Side-chain replacements in an antibody Fv modelled against an Asgard lipoate–protein ligase

The surface covered by this antibody combined a stretch of β-strand, an aromatic-rich turn, the acidic start of a helix and a neighbouring loop bearing leucine and proline. It belonged to a lipoate–protein ligase from the Asgard group, whose sequence here may represent a single domain. All structures were predicted, and every effect on binding was judged from those computed interfaces rather than measured.

Target: MKTARVRTKKGVIEVELLLSEGKIEQISLTGDFFVYPEDSLEQFENSLIGVPINKEALSEVIAAFYSKQQFLTPGITVEDWVTVIFQAANS

Starting Fv: VH: QVQLQESGPGLVKPSETLSVTCTVSGGSVDDDAYLWGWIRQPPGKGLEWIGSIVVEESTVYNPSLKSRVTISVDTSKNQFSLKLSSVTAADTAVYYCAREGNGYKFTFRGPQSVYEIHWGQGTLVTVSS VL: DIQMTQSPSTLSASVGDSVTITCRASQSIRSRLAWYQQKPGKAPKLLIYKASNLQSGVPSRFSGSGSGTEFTLTISSLQPDDFATYYCQQSYGFPFTFGQGTKLEIK

Here is the predicted structure of the unmutated complex.
Amino acid sequence: MKTARVRTKKGVIEVELLLSEGKIEQISLTGDFFVYPEDSLEQFENSLIGVPINKEALSEVIAAFYSKQQFLTPGITVEDWVTVIFQAANS
Amino acid sequence: QVQLQESGPGLVKPSETLSVTCTVSGGSVDDDAYLWGWIRQPPGKGLEWIGSIVVEESTVYNPSLKSRVTISVDTSKNQFSLKLSSVTAADTAVYYCAREGNGYKFTFRGPQSVYEIHWGQGTLVTVSS
Amino acid sequence: DIQMTQSPSTLSASVGDSVTITCRASQSIRSRLAWYQQKPGKAPKLLIYKASNLQSGVPSRFSGSGSGTEFTLTISSLQPDDFATYYCQQSYGFPFTFGQGTKLEIK
């Protein structure tokens, strides 16, 4: 499992990442932040399974999740998630 | 300790706009990642979530009320407010404000899931001619 | 919307009894359920969060269980202070929704 941590405007996000053939096989998102509603983070993790480690692909999937879901993550941007995932992939 | 106190008009005429304000002390509306919400309870009945706001980011409304409801924040007064337009007698209720936190916090054992909520005492608003 | 249905609507019991209140969700909410106690003229008081976690300051005679679609609140050895109305609430998805309530009355 690869890990990384990124400071956000209002907190910290942390990732544990397992890759298979350059794609996300397992991902766990934790840290010091708030998220609403309670189960949306798990849905978000699931949406990332199978996504290649590519900044454009990650940005597209993550932005789509925010646009399709009532997913509130105060002080955390799409770029923050992309950064932490990419940093973990290269750790 | 955070404290929330509602203030409102007591009486609103049908078709007008109902307005309730929540004054926050012991915490700040603009420095926190909390969900600042409104819940109502018609006399003798159950609870209905109206909507909530993450300050400077987003607002989420109950779809049943979305067309008539606005939640706003006044950071200079440390307040957030509810406006409900075109009211009828069905909008008579005790209106509660609340601050909710859900997520993760670092502890000496790593990130731990957390949940907290604080309610105001409620204020009755009656819709009547 | 996720509907929450409580049963019974009214429950009569005596001091010292044990009672169980049931809450059912219209779809799985995993363990994302809270239980509240409310007394007349007061705001709801959180008792249990995430189905089974006892809120700080709440007596241990209160307990919660369940996951998925069926949840229970158990109050053992009822005290006079426990006669109130109880609500479940899901926080699994927006809009947040409450059960219709269970009034626990003294027999």

Numbering runs sequentially along each chain. The prefixes H: and L: mark the antibody's heavy and light chains, and residues without a prefix belong to the target. Each design was built on, and compared with, the best one so far, called the parent.

In the starting model, CDR-H3 lay along the strand around Phe33, CDR-H1 met Phe34 and Tyr36, and CDR-H2 covered Leu72 and Pro74. The light chain faced Glu38, Asp39 and Glu42 and also reached Tyr36 and Leu72.

Design 1. H:Y104L/L:R32N altered CDR-H3 and CDR-L1. H:Tyr104 had rested against Thr30, Phe33 and Leu41, with a backbone hydrogen bond to Phe33, while L:Arg32 lay against Glu38. The predicted effect on binding was positive, and both replacements were kept. H:Leu104 touched Glu38 and took over the backbone bond to Val35 from H:Asn102, while H:Phe106 now paired with Phe33. L:Asn32 made no steady contact. CDR-H3 had apparently found a more suitable register along the strand, though neither replacement could be credited alone.

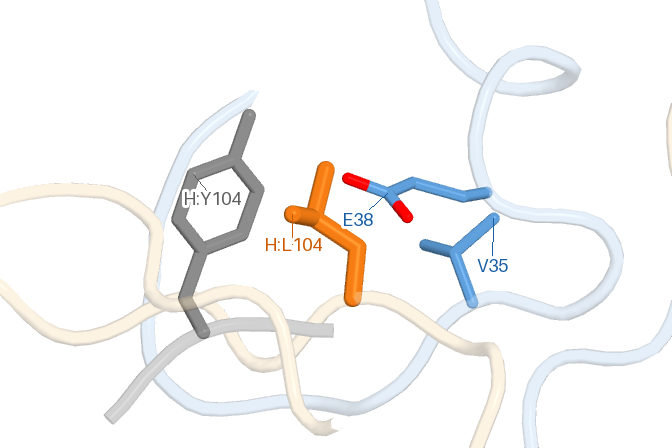
H:Y104L near Val35 and Glu38, with the old binder laid onto the new pose, the old side chain gray, the new one orange and target residues blue. These views use one predicted model apiece and draw its polar contacts as dashes; the text follows the consensus of the predictions, so the two can differ.

Design 2. H:V54W enlarged a CDR-H2 residue that had touched Pro74. With it installed, the Fv was predicted to be an inferior binder. The indole reached Pro74 and Gly75, but H:Asp32 lost Pro74 and L:Phe94 lost Leu72. Its bulk probably disturbed the way neighbouring residues met this loop.

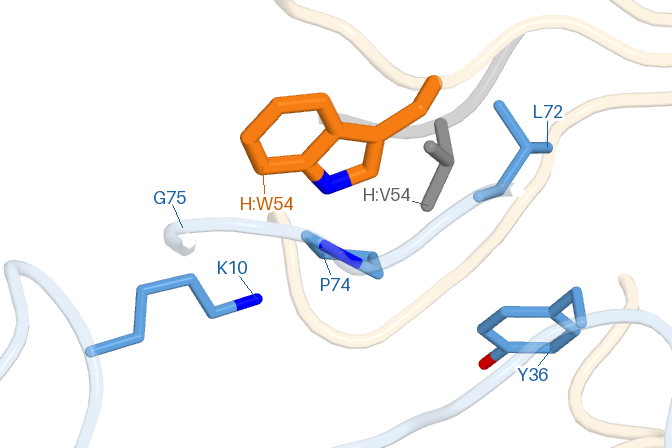
H:V54W with Lys10, Tyr36, Leu72, Pro74 and Gly75.

Design 3. H:S58I/L:F94T changed a CDR-H2 serine that only grazed Leu72 and a CDR-L3 phenylalanine nestled among Tyr36, Pro37, Gln70 and Leu72. When the pair was modelled, the complex was greatly destabilized. H:Ile58 settled against Leu72, but L:Thr94 held no steady contact, and H:Phe108 left Glu14. Removing the ring from a largely nonpolar niche was the likelier cause, although it was not tested separately.

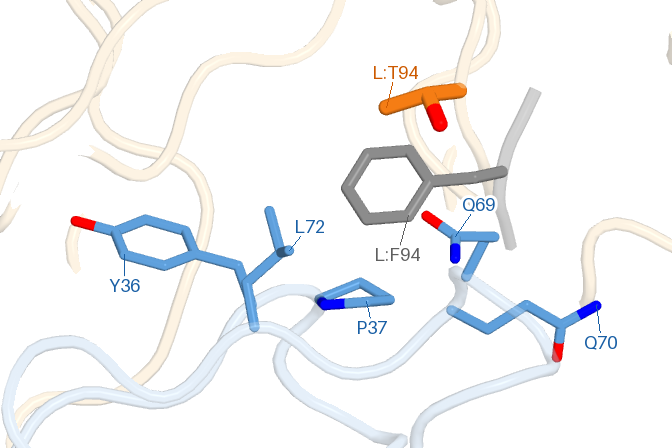
L:F94T with Tyr36, Pro37, Gln69, Gln70 and Leu72.

Design 4. H:D32R/H:L104W/L:F94Y involved three contact residues. H:Asp32 in CDR-H1 had touched Lys10 and Pro74, H:Leu104 had engaged Val35 and Glu38, and L:Phe94 had filled its niche beside Tyr36. This Fv was a weaker predicted hit than the parent. H:Arg32 hydrogen-bonded to the Lys10 backbone and exchanged Pro74 for Phe34, H:Trp104 added a hydrogen bond to Asp39, and L:Tyr94 lost Tyr36. The new polar bonds may not have repaid the lost aromatic contact or the placing of a positive charge beside Lys10.

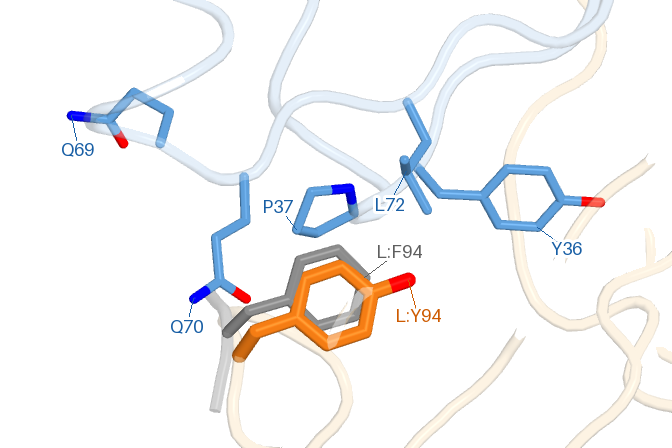
L:F94Y with Tyr36, Pro37, Gln69, Gln70 and Leu72.

Design 5. H:G103D/L:Y92Q replaced a CDR-H3 glycine lying loosely by Val35, Tyr36 and Glu38, and a CDR-L3 tyrosine resting on Asp39. The computed effect on binding was negative. The pose shifted, H:Asp103 found no steady partner, and L:Gln92 merely brushed Pro37 and Asp39. H:Leu104 lost Val35 and Glu38, and H:Lys105 lost Phe34. A carboxylate so close to Glu38 may have pushed CDR-H3 away, though the missing tyrosine could also have contributed.

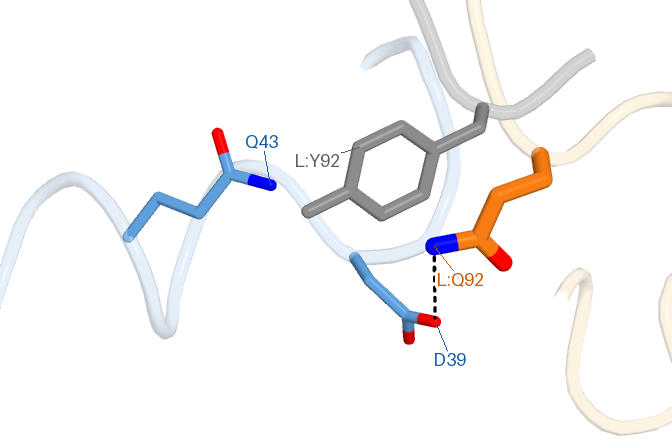
L:Y92Q with Asp39 and Gln43.

Design 6. H:V60L lengthened a CDR-H2 side chain in contact with Gln70 and Leu72. The resulting Fv was expected to bind less well than the parent. Leucine touched the same residues, so the contacts did not explain the decline.

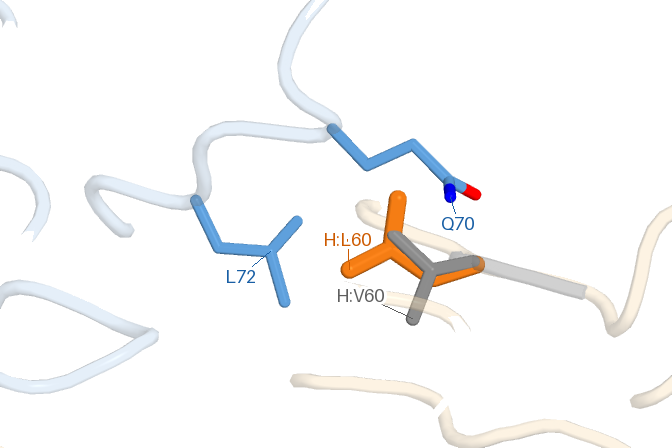
H:V60L with Gln70 and Leu72.

Design 7. H:V60Y/L:F94P changed two residues that shared Gln70 and Leu72, with L:Phe94 also covering Tyr36 and Pro37. The modelled complex was destabilized. H:Tyr60 retained only Leu72, and L:Pro94 scarcely reached Gln70 and Leu72. The pose moved, breaking the bonds from H:Ala33 to Tyr36 and from H:Thr107 to Gly31. A ring added on the heavy chain apparently could not stand in for the one removed from the light chain.

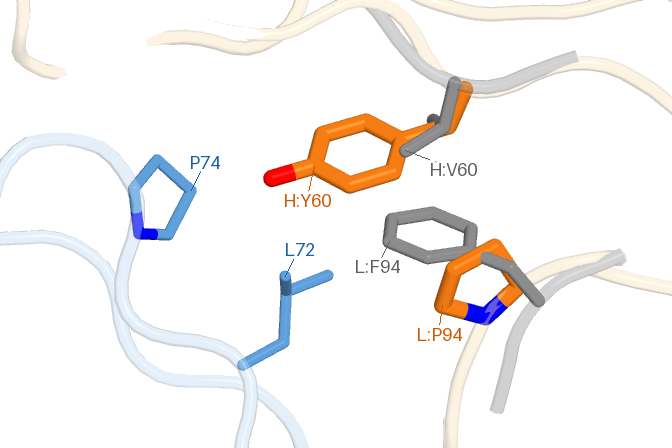
L:F94P and H:V60Y near Leu72 and Pro74, with the old binder laid onto the new pose.

Design 8. L:P95H replaced a CDR-L3 proline that had no steady target contact. The Fv came out as a weaker predicted hit. Histidine grazed Gln70, while H:Val54 lost Pro74 and H:Val60 lost Gln70 and Leu72. The proline had probably mattered indirectly, by shaping its loop next to the heavy chain.

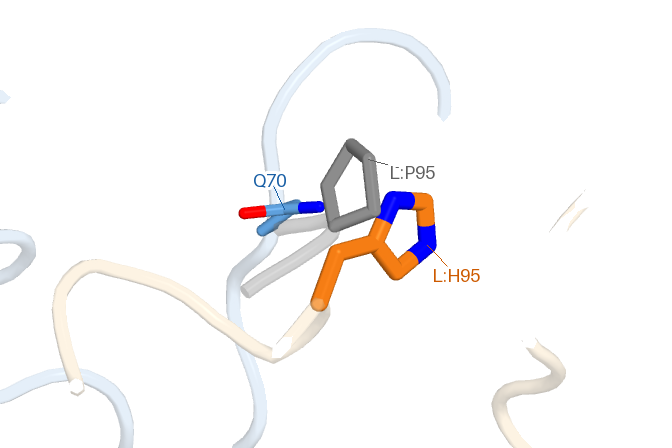
L:P95H with Gln70.

Design 9. H:V55G/H:E56G/L:G93A removed two CDR-H2 side chains and added a methyl group in CDR-L3. H:Val55 had lacked a steady contact, H:Glu56 had formed a salt bridge with Lys9, and L:Gly93 had skimmed Pro37. The predicted effect on binding was positive, and all three were carried forward. The salt bridge vanished, H:Gly55 lay lightly against Lys10, and L:Ala93 still only skimmed Pro37. H:Val54 gained Leu72 and H:Phe106 gained Thr30, though H:Phe108 lost Glu14. The glycines may have let CDR-H2 settle closer, but the individual contributions remained unresolved.

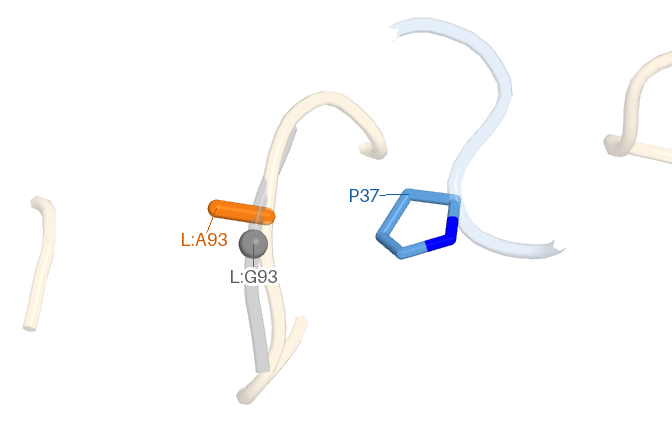
L:G93A with Pro37.

Design 10. H:Q112T altered a CDR-H3 residue with no steady hold on the target. With it installed, the Fv was predicted to be an equivalent binder, and the parent was retained. Threonine likewise stayed clear of the target, which probably explained the indifference.

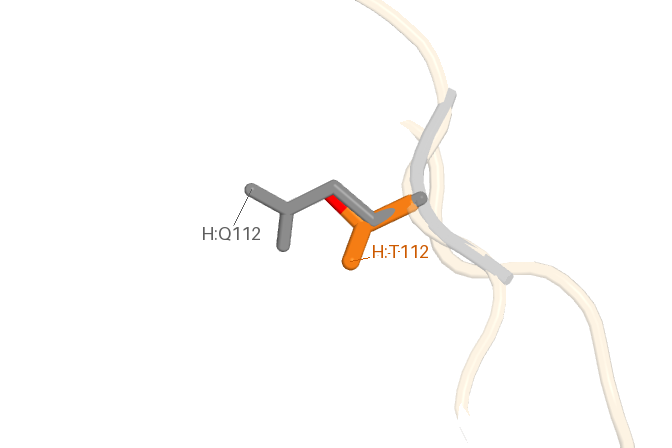
H:Q112T, with no target residue close enough to be drawn.

Design 11. H:S58D put a charge in place of the serine at the edge of Leu72. The modelled complex was essentially unaffected, and the replacement was not kept. Aspartate made only glancing contact with Leu72 and Pro74, suggesting a rim position where the charge could remain in water.

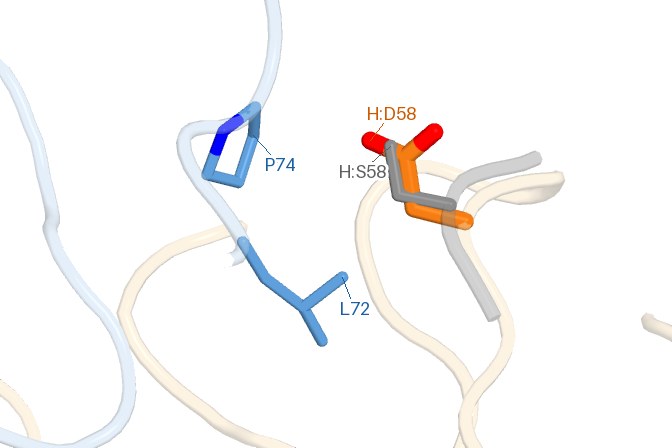
H:S58D with Leu72 and Pro74.

Design 12. H:V54W was tried on the current parent, whose valine touched both Leu72 and Pro74. This Fv was a far weaker predicted hit. Tryptophan kept both contacts and added Thr73, and CDR-H3 gained bonds to the target's Asp32. However, H:Asp32 lost Phe34, and both it and H:Tyr34 lost backbone hydrogen bonds to Tyr36. As in design 2, the large ring seemed to gain its contacts at the expense of neighbouring CDR-H1.

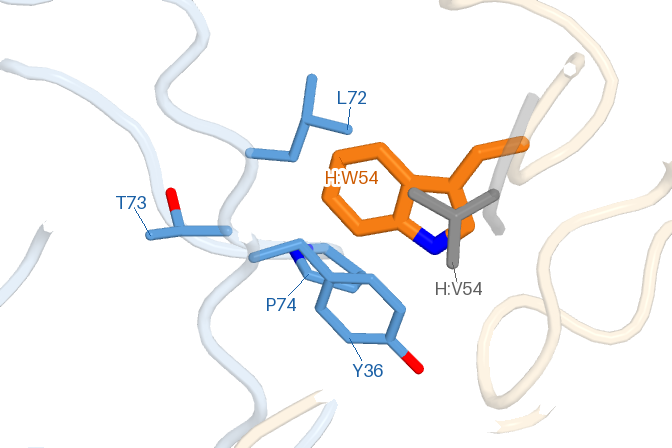
H:V54W with Tyr36, Leu72, Thr73 and Pro74.

Design 13. H:N102T changed a CDR-H3 asparagine that by now only brushed Tyr36 and Glu38. The computed effect on binding was positive, and this design became the parent. Threonine itself just grazed Tyr36, but H:Leu104 gained Leu41, H:Phe106 gained Leu29 and H:Phe108 recovered Glu14, while H:Asp32 lost Phe34. The β-branched residue may have favored an extended loop that lay better along the strand.

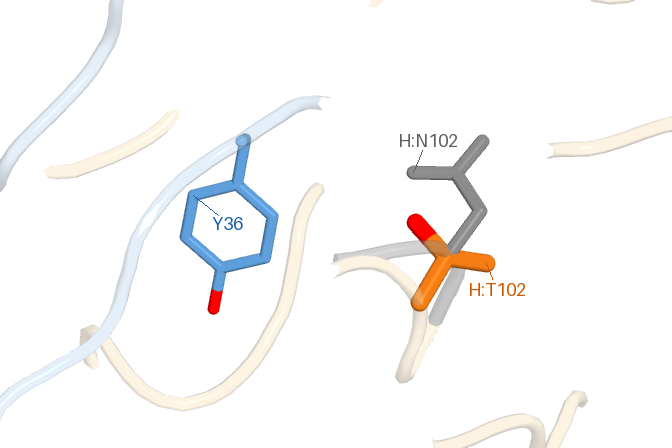
H:N102T with Tyr36.

Design 14. H:F106L/L:R30F replaced the CDR-H3 ring covering Leu29, Thr30, Phe33, Val35 and Leu41, along with the CDR-L1 arginine that formed a salt bridge with Glu42. The Fv was predicted to be an inferior binder. H:Leu106 kept the backbone bond to Phe33 but lost Leu29 and Thr30. L:Phe30 made no steady contact, and other light-chain contacts with Glu38 and Asp39 disappeared. Losing a positive charge opposite the acidic helix was a plausible cause, though the two replacements were not separated.

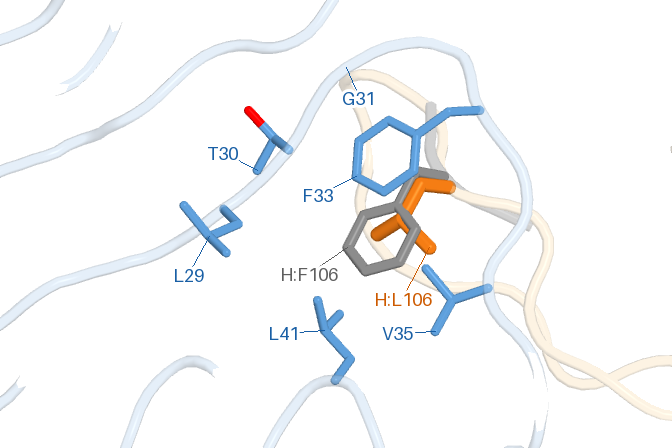
H:F106L with Leu29, Thr30, Gly31, Phe33, Val35 and Leu41.

Design 15. H:P111R replaced a CDR-H3 proline resting against Leu41. When it was modelled, the complex was destabilized. Arginine found no steady partner, and H:Phe106 lost Leu29 and Val35. A long, charged side chain probably suited this nonpolar spot poorly, and the loop may have missed the stiffness of proline.

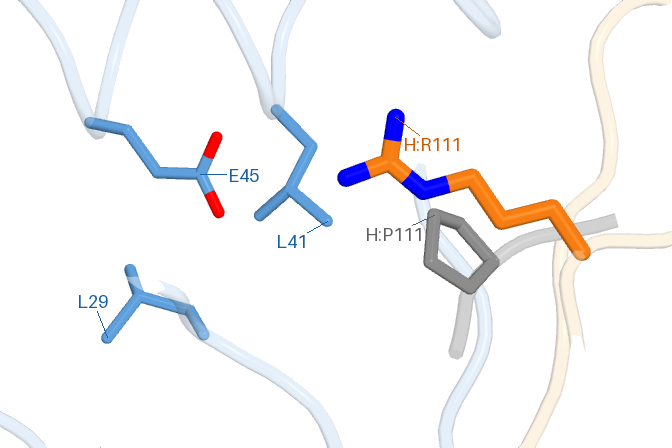
H:P111R with Leu29, Leu41 and Glu45.

Design 16. H:F106V, on its own, shrank the side chain spanning Leu29, Thr30, Phe33, Val35 and Leu41. The Fv was a stronger predicted hit and became the parent. Valine retained Thr30, Phe33, Leu41 and the backbone bond to Phe33. L:Arg30 gained a salt bridge with Asp39, while H:Pro111 lost Leu41 and two light-chain residues lost Glu38. The contacts gave no clear explanation, but valine's preference for β-strand geometry may have helped. The ring was evidently dispensable, which cast further suspicion on L:R30F in design 14.

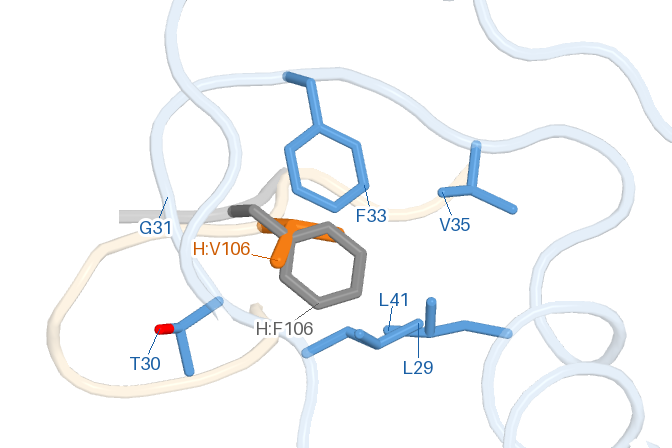
H:F106V with Leu29, Thr30, Gly31, Phe33, Val35 and Leu41.

Design 17. H:Y34D changed a CDR-H1 residue that bound Tyr36 through a backbone hydrogen bond. The predicted effect on binding was negative. That bond survived and H:Thr102 gained a backbone bond to Glu38, but H:Thr107 lost its pairing with Gly31. The tyrosine ring may have supported the antibody's own loops in a way aspartate could not.

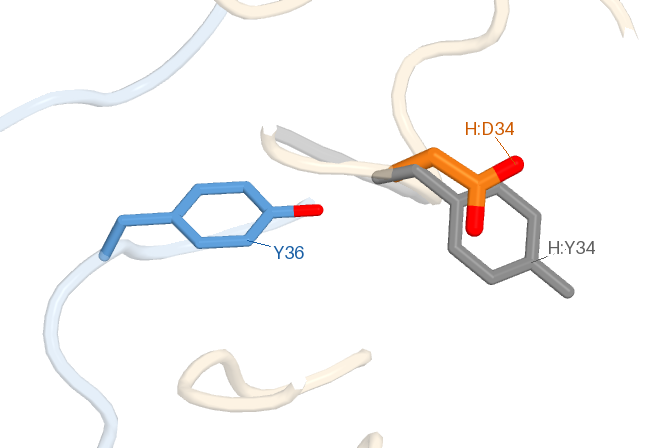
H:Y34D with Tyr36.

Design 18. H:L35K replaced the CDR-H1 leucine lying against Tyr36. With lysine installed, the Fv was expected to be an inferior binder. The Tyr36 contact persisted, but H:Val54 lost Leu72. A charged amine was probably unwelcome in this nonpolar cluster.

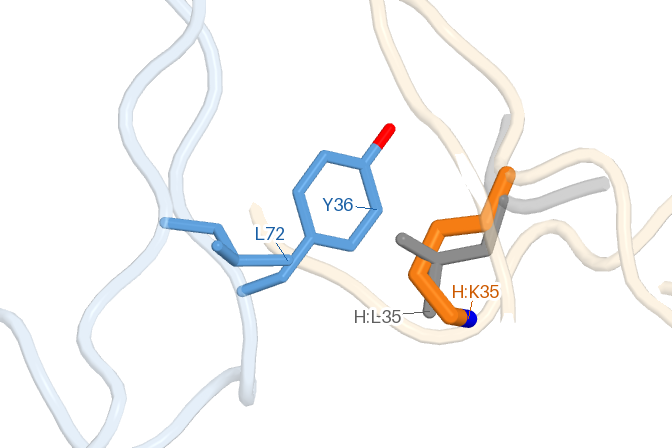
H:L35K with Tyr36 and Leu72.

Design 16 was the best overall, carrying H:V55G/H:E56G/H:N102T/H:Y104L/H:F106V/L:R32N/L:G93A. Its interface was modelled with confidence, and its predicted binding was far better than that of the starting Fv.

Final Fv: VH: QVQLQESGPGLVKPSETLSVTCTVSGGSVDDDAYLWGWIRQPPGKGLEWIGSIVGGESTVYNPSLKSRVTISVDTSKNQFSLKLSSVTAADTAVYYCAREGTGLKVTFRGPQSVYEIHWGQGTLVTVSS VL: DIQMTQSPSTLSASVGDSVTITCRASQSIRSNLAWYQQKPGKAPKLLIYKASNLQSGVPSRFSGSGSGTEFTLTISSLQPDDFATYYCQQSYAFPFTFGQGTKLEIK

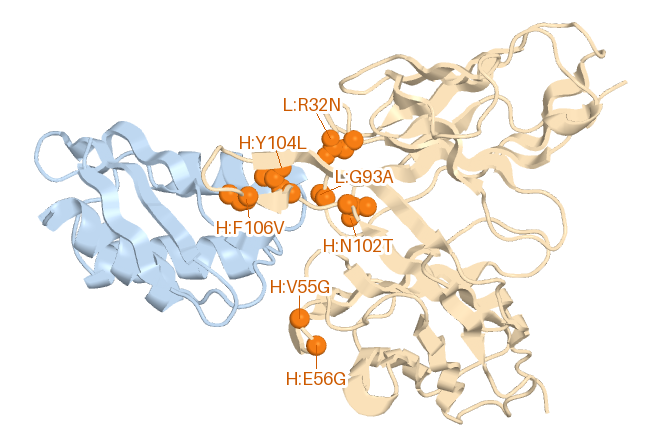
The whole final complex, with the target pale blue, the binder pale orange and the side chains that differ from the start shown as orange spheres.

The predictions favored a CDR-H3 that paired backbone to backbone with the target strand, through H:Leu104 at Val35, H:Val106 at Phe33, and H:Thr107 and H:Phe108 at Gly31. Modest aliphatic side chains at H:104 and H:106 sufficed to cover Leu41, with threonine at H:102 leading into the strand and the ring of H:Phe108 lying over Arg5, Val12 and Glu14. Around Tyr36, Leu72 and Pro74, the models favored phenylalanine at L:94, leucine at H:35 and compact valines at H:54 and H:60, supported by hydrogen bonds from CDR-H1 to Tyr36. The acidic helix was met by L:Arg30 at Asp39 and Glu42, L:Lys50 at Glu38, and L:Tyr92 at Asp39 and Gln43.

The predictions disfavored extra bulk at H:54 or H:60, a charge at H:34 or H:35, and the replacements tried for H:Pro111 and L:Pro95. Every design that altered L:Phe94 or L:Arg30, or put an acid at H:103, also fared worse, though always in company with other changes. H:58 and H:112 tolerated polar replacements, and the salt bridge to Lys9 was expendable. Added contacts were no guarantee of better predicted binding, particularly when they came at the cost of those around Tyr36 and the strand.